# Editing a nanobody against a Burkholderia gladioli XRE family regulator

An arginine on a helix, its long hydrocarbon stem ending in a positive charge, marked the site studied here. The target was an XRE family transcriptional regulator from Burkholderia gladioli, and the binder was a nanobody. Every structure and every effect on binding below came from computation, so each is a plausible estimate that no experiment has checked.

Target sequence: MVRNCAFLESALARLEQDKGYLRQVAADSGVPYSTLSKLTARCVTNPHVETVQALHDYYDARDRGEFAVPGVPPHY

Starting nanobody: QVQLVESGGGLVQPGGSLRLSCAASGFTIRDADMNWYRQVPGQGLEWVTSIYDEGDTLYADSVKGRFTVSRDNPKSTVSLQMNSLKPEDTGVYYCMAQPPENPRDVHWGQGTQVTVSS

Modelled complex:
């Protein structure tokens, strides 16, 4: 059975720019902060499909405007 | 009152080094995730590195092996040692703190300019 490698890698690619906002991502996605921390550190090679799905759902919802995009510097 | 102040930016030749510092006041950085972002000319804001409350670090692939982030909780400072600098590292570097209590209420510094040019 083909594993969801592309599904996982897609979620990690979105998370790459949010690595400074893991607590916000956790609050909005429902994925525990400790789980996100381990995932970004690549300590978990086979995360639960629920975790990867929650990240995809969060980013889809954020793209639709349902969650705030992480903030920017005041002078930006 | 919360404040972050970056320093240490400047003009440097390719292959050179700089050390940026971020001084925090008005809150304890001990429990906060601390981050460096940069604004590269002609591009949006780019994540560079994070140092988490327990000390673990992550780096963008573009800086891995060249940059080292560190924190000194008693002094309320975070540092970014930047070695082997390239012209594409040019930008405004921002320090950012994400405290655990209010994850959407992050604190930003004013930015410090880094220019890598011959």
């Amino acid at each position: 059975m083909v594993r969801n490698c592309a599904f996982l890698e897609s979620a990690l690619a979105r998370l790459e720019q949010d690595k400074g906002y893991l607590r916000q991502v956790a609050a909005d996605s429902g994925v525990p902060y400790s789980t996100l921390s381990k995932l970004t550190a690549r300590c978990v090679t086979n995360p639960h499909v629920e975790t990867v799905q929650a990240l995809h759902d969060y980013y889809d919802a954020r793209d639709r405007g349902e969650f705030a995009v992480p903030g920017v510097p005041p002078h930006y | 009152q919360v404040q972050l102040v970056e320093s240490g930016g400047g003009l440097v030749q390719p292959g050179g080094s700089l050390r940026l510092s971020c001084a925090a006041s008005g809150f304890t950085i001990r429990d906060a995730d601390m981050n460096w972002y940069r604004q590269v000319p002609g591009q949006g804001l780019e994540w560079v590195t994070s140092i988490y409350d327990e000390g673990d670090t992550l780096y963008a692939d573009s800086v891995k092996g060249r940059f080292t982030v560190s924190r000194d909780n008693p002094k309320s400072t975070v540092s970014l040692q930047m070695n082997s600098l390239k012209p594409e590292d040019t930008g405004v570097y921002y320090c950012m703190a994400q405290p655990p209590e209010n994850p959407r209420d992050v604190h930003w510094g004013q930015g410090t300019q880094v220019t890598v040019s011959s």

Residues are numbered sequentially along each chain, without antibody numbering conventions. All swaps were made in the nanobody, each trial starting from the best design so far, called the template.

Trial 1. Serine in place of Asp33, with glutamate in place of Met96, produced much weaker predicted binding. Asp33, in CDR1, had formed a salt bridge with the target's Arg23 and a hydrogen bond with its Tyr33. Met96, in CDR3, had rested against target Gly20 and Tyr21. The variant could not be placed reliably. Either the lost charge pair or an acid on a nonpolar patch could have been responsible.

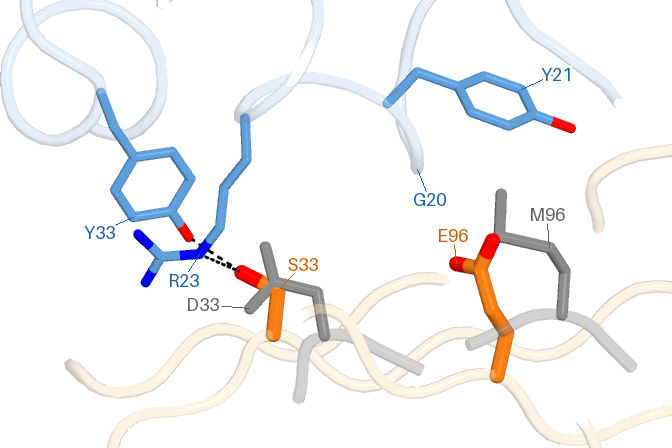
Ser33 and Glu96 near target Gly20, Tyr21, Arg23 and Tyr33, with old side chains gray, new ones orange and target residues blue. These views use one predicted model apiece and draw its polar contacts as dashes; the discussion ignores those that don't recur across predictions.

Trial 2. Carrying tyrosine in place of Ala32, the modelled complex appeared about as stable as the template. Neither side chain at this CDR1 position made lasting contact with the target. Small gains elsewhere brought no clear benefit, and the swap was not kept.

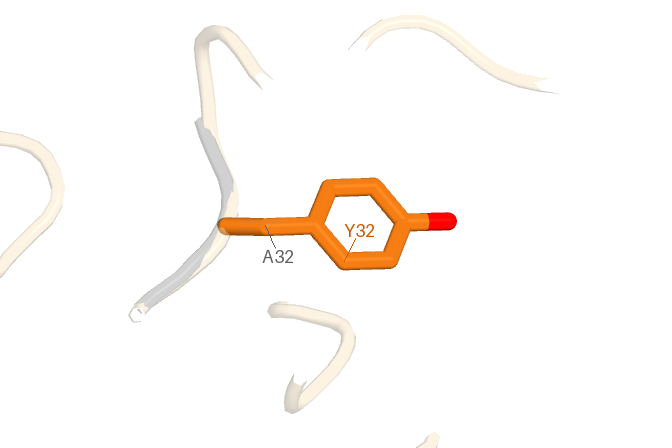
Tyrosine in place of Ala32, with no target residue near enough to draw.

Trial 3. The model suggested that asparagine in place of Arg104, with phenylalanine in place of Val106, weakened the interface. In CDR3, Arg104 had touched target Gln24 and paired with Asp28, while Val106 had leaned on Tyr21. No trustworthy pose emerged, so shorter reach at 104 and added bulk at 106 both remained suspects.

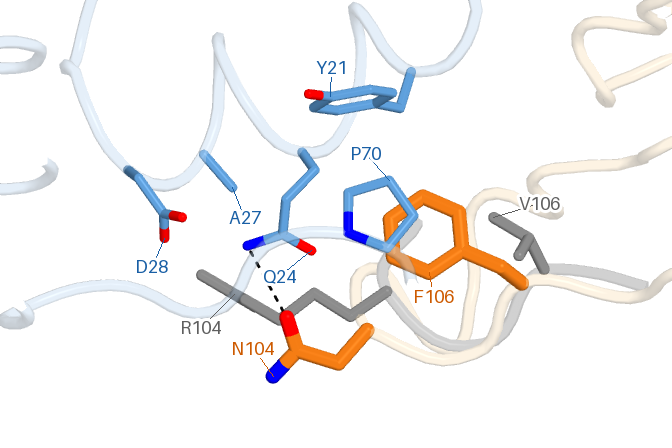
Asn104 and Phe106 with target Tyr21, Gln24, Ala27 and Asp28.

Trial 4. For glutamate in place of Gln98, the predicted effect on binding was strongly unfavorable. This CDR3 glutamine had lain against target Tyr21 and Arg23, hydrogen bonding to the backbone of Leu22 and Arg23. The variant's pose was uncertain. Glutamate has nearly the same shape, so the likely cost was burying a charge, even with an arginine nearby.

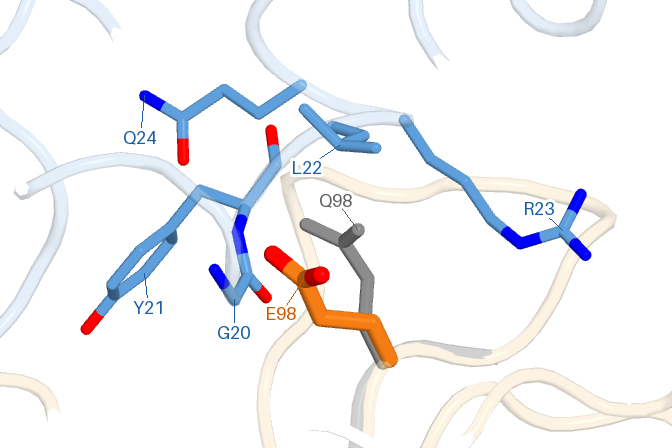
Glu98, laid onto the earlier design's pose, beside target Tyr21, Leu22 and Arg23.

Trial 5. Valine in place of Pro100 could be called a gain for predicted binding. Both residues packed against target Arg23, so the contacts did not explain it. Valine may have fitted the arginine's stem better or let CDR3 relax. This variant became the template.

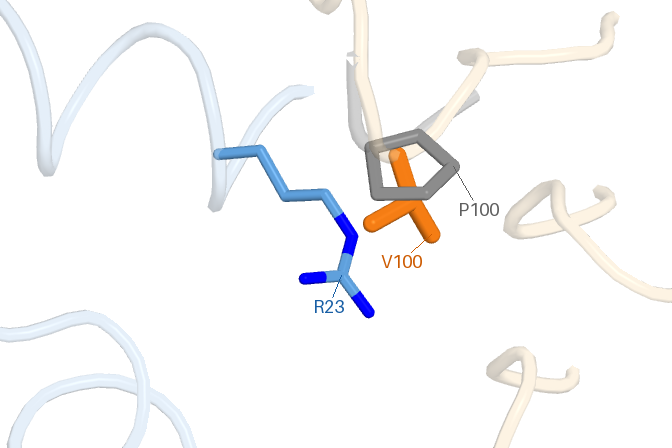
Valine in place of Pro100 beside target Arg23.

Trial 6. What phenylalanine in place of Glu54 and leucine in place of Arg104 produced was far weaker computed binding. Glu54, in CDR2, had formed a salt bridge with target Arg23, and Arg104 another with Asp28. Nonpolar side chains could sustain neither, which may explain why no dependable pose was found. The swaps could not be judged separately.

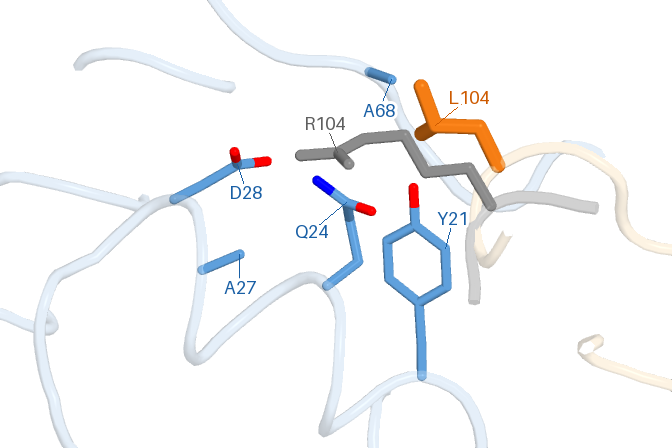
Leucine in place of Arg104 near target Gln24, Ala27 and Asp28.

Trial 7. With aspartate in place of Gln98, the predicted complex looked much less stable than the template. Glutamine had packed on target Tyr21 and Arg23 and bonded to the latter's backbone, whereas the variant had no convincing pose. Acids of both lengths had now fared badly, pointing to charge as the problem.

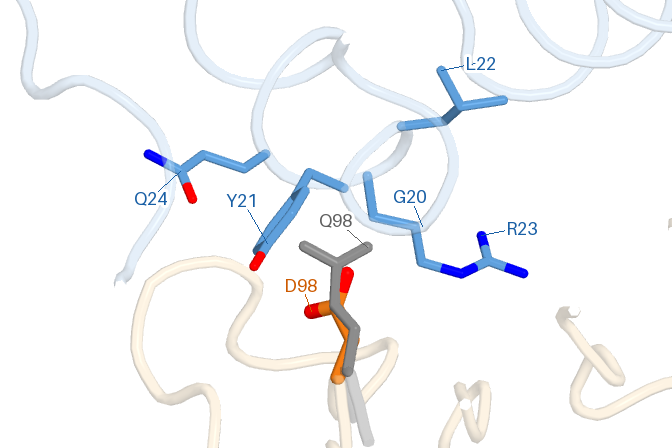
Aspartate in place of Gln98 near target Tyr21, Leu22 and Arg23.

Trial 8. According to the model, aspartate in place of Tyr52 and leucine in place of Gln98 strengthened the interface. In CDR2, Tyr52 had touched target Leu22 and bonded to the backbone of Lys19; Asp52 instead hydrogen bonded to target Tyr33. Leu98 gave up the backbone bond but kept the packing on Tyr21 and Arg23, consistent with a spot that suited a nonpolar group. The pair prevailed despite losses elsewhere, including Glu54's salt bridge, and both swaps entered the template.

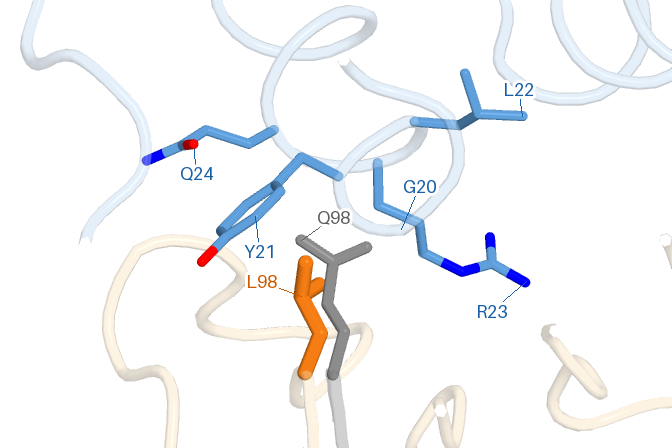
Leucine in place of Gln98 beside target Tyr21, Leu22 and Arg23.

Trial 9. Methionine in place of Leu58, with serine in place of Pro99, had a favorable effect on predicted binding. In CDR2, Leu58 had touched target Ala41, while the longer, flexible methionine settled against Lys19 and Leu22. Neither residue at 99 touched the target steadily, but serine may have reshaped CDR3, where Pro103 gained a backbone hydrogen bond to target Gln24 and Arg104 and Val106 lost packing. Either swap could have helped, and both were kept.

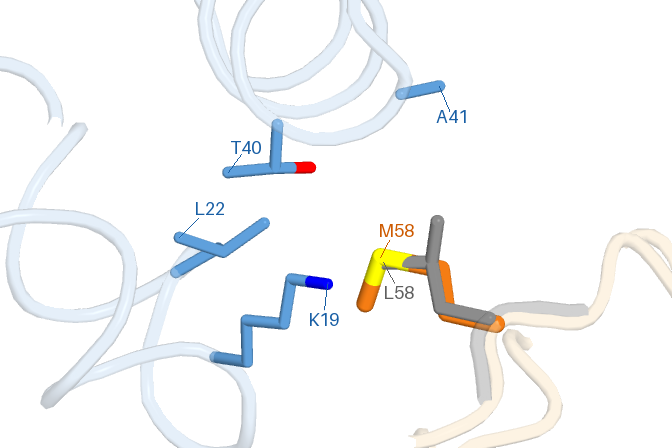
Methionine in place of Leu58 among target Lys19, Leu22, Thr40 and Ala41.

Trial 10. Arginine in place of Asn102, with tyrosine in place of Arg104, counted as a setback for predicted binding. Asn102 had stood clear of the target, and Arg102 only grazed its Ala27. Tyr104 packed on target Arg23 and Ala27 but made no bond to Asp28. The new packing perhaps failed to repay the lost salt bridge, though Leu45, Met58 and Tyr94 of the nanobody also lost contacts.

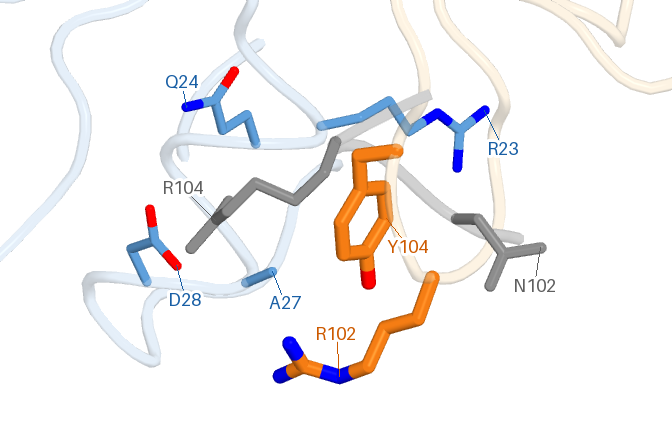
Arg102 and Tyr104 with target Arg23, Gln24, Ala27 and Asp28.

Trial 11. Histidine in place of Asn35 and alanine in place of Pro103 gave much weaker modelled binding. The local contacts did not explain this: His35, in CDR1, packed on target Gly20 and bonded to its backbone, where asparagine had only brushed it, and Ala103 retained proline's contacts. Farther away, framework Gln39 lost its hold on target Tyr76, and Leu45 lost its backbone bond to that residue. One or both swaps may have shifted the whole nanobody.

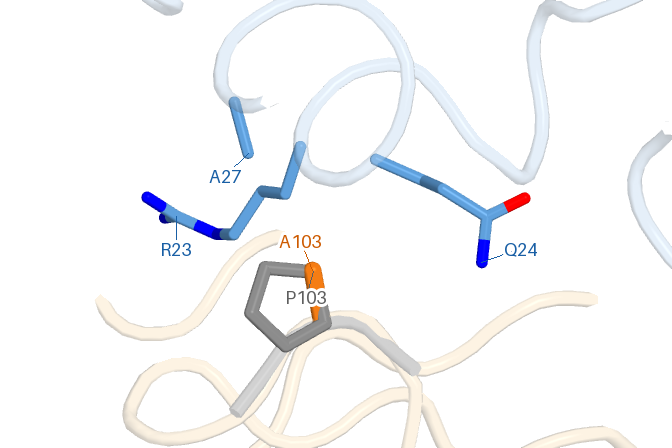
Alanine in place of Pro103 beside target Arg23, Gln24 and Ala27.

Trial 12. Bearing histidine in place of Arg104, the computed complex appeared more stable than the template. The salt bridge to target Asp28 became a hydrogen bond, and the ring packed on Gln24. A compact ring able to do both apparently suited this position better than a long, mobile cation. The swap joined the template.

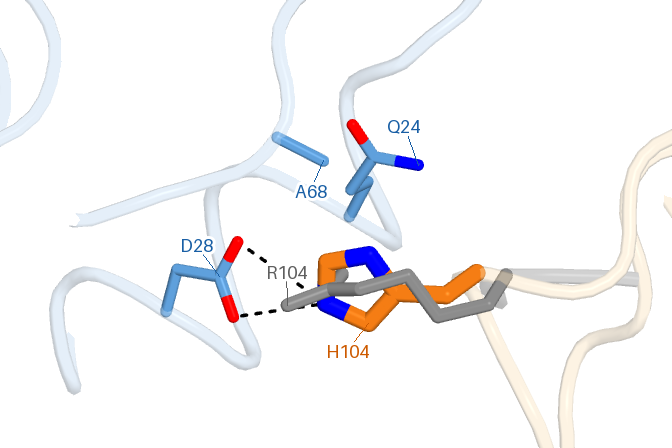
Histidine in place of Arg104 with target Gln24, Asp28 and Ala68.

Trial 13. The model indicated that glycine in place of Asp33, with phenylalanine in place of Tyr59, weakened the interface. Glycine lost both the packing and the salt bridge with target Arg23. Tyr59, in CDR2, had only skimmed target Lys19, and phenylalanine made no steady contact. The missing acid seemed the likelier cause, although it was not tested alone.

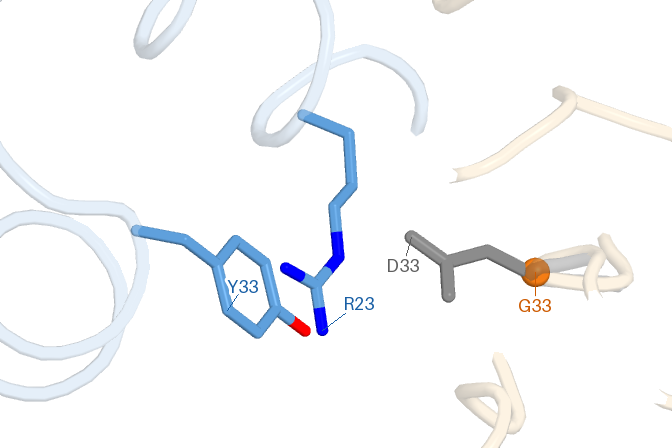
Glycine in place of Asp33 near target Arg23 and Tyr33.

Trial 14. For tryptophan in place of Asp33, the computed effect on binding was sharply unfavorable. A bulky neutral ring replaced the partner of target Arg23, and no reliable pose remained. Every variant lacking Asp33, whether its replacement was small or large, had lost ground, suggesting that the charge mattered.

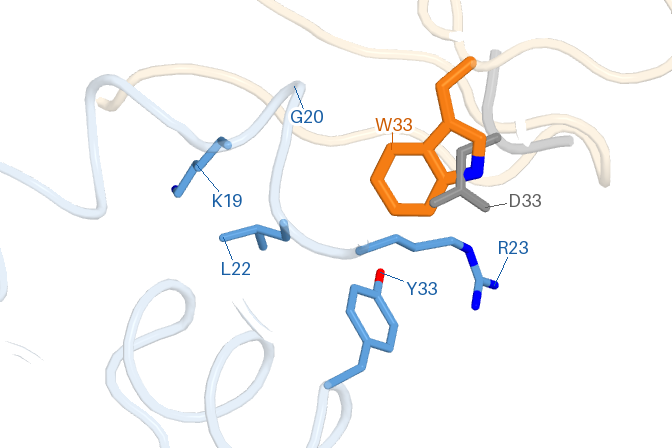
Tryptophan in place of Asp33 near target Gly20, Leu22, Arg23 and Tyr33.

Trial 15. Glutamine in place of Leu98 and arginine in place of His104, both original residues, amounted to a large loss for predicted binding. Gln98 packed on target Tyr21 and Arg23 without its former backbone bonds, and Arg104 held neither Gln24 nor Asp28. The nanobody's Met58 and Pro103 also lost contacts. The interface had perhaps settled into an arrangement that no longer suited the original residues.

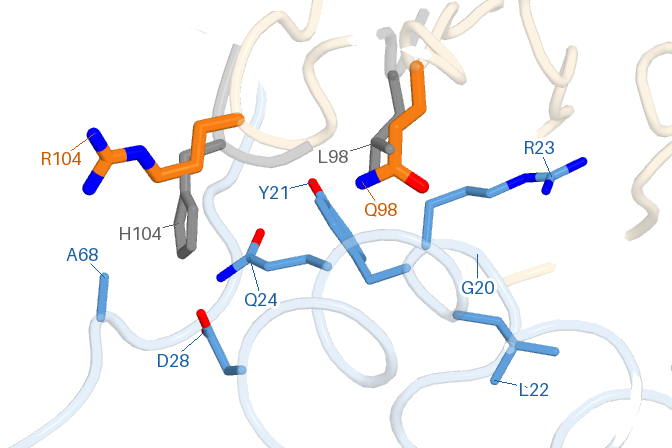
Gln98 and Arg104 with target Tyr21, Arg23, Gln24 and Asp28.

Trial 16. What glutamine in place of Pro103 produced was weaker predicted binding. It kept the contacts with target Arg23 and Ala27 and the backbone bond to Gln24, but no longer packed on Gln24. Proline's ring probably supplied both a close fit and stiffness to CDR3.

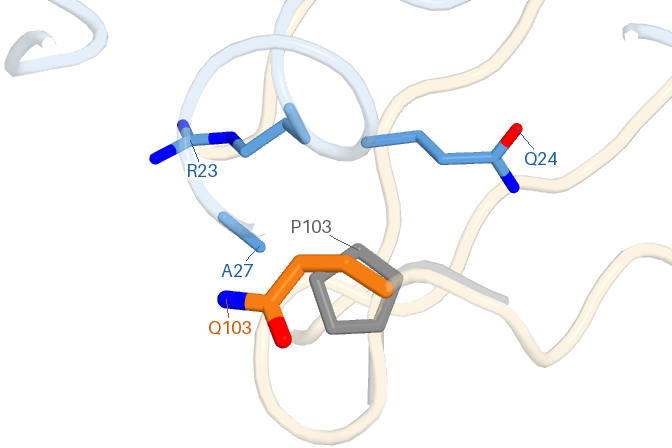
Glutamine in place of Pro103 beside target Arg23, Gln24 and Ala27.

The best design was the template from trial 12, carrying Asp52, Met58, Leu98, Ser99, Val100 and His104. Its interface was modelled with confidence, and its predicted binding was far better than that of the starting nanobody.

Final nanobody: QVQLVESGGGLVQPGGSLRLSCAASGFTIRDADMNWYRQVPGQGLEWVTSIDDEGDTMYADSVKGRFTVSRDNPKSTVSLQMNSLKPEDTGVYYCMALSVENPHDVHWGQGTQVTVSS

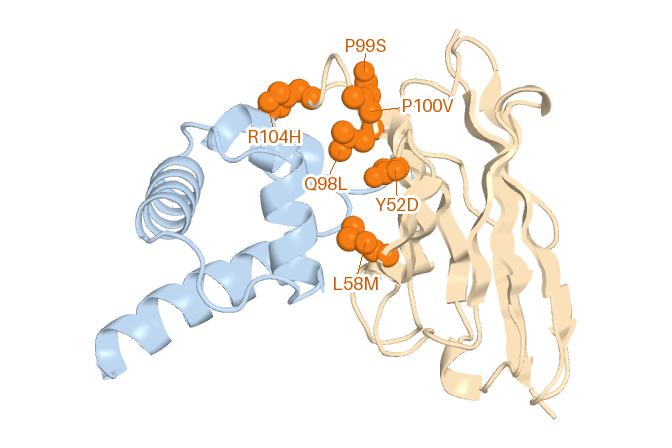
The whole final complex, with the target pale blue, the nanobody pale orange and side chains that differ from the start as orange spheres.

The predictions favored surrounding the target's Arg23 with two kinds of side chain: acids at nanobody positions 33 and 53 for its charge, and nonpolar Leu98, Val100 and Pro103 for packing. They also favored histidine at 104, reaching target Gln24 and Asp28. Asp52, bonding to target Tyr33, and Met58, lying on Lys19 and Leu22, belonged to favorable pairs of swaps but were never tested alone. Met96 covered target Tyr21, while framework Gln39, Leu45, Tyr94 and Trp108 held the target's tail from Val72 to Tyr76. The changes to avoid, by these predictions, were an acid at 98, replacement of Asp33 or Pro103, and combinations that gave up the bond to target Asp28 or loosened the hold on Tyr76.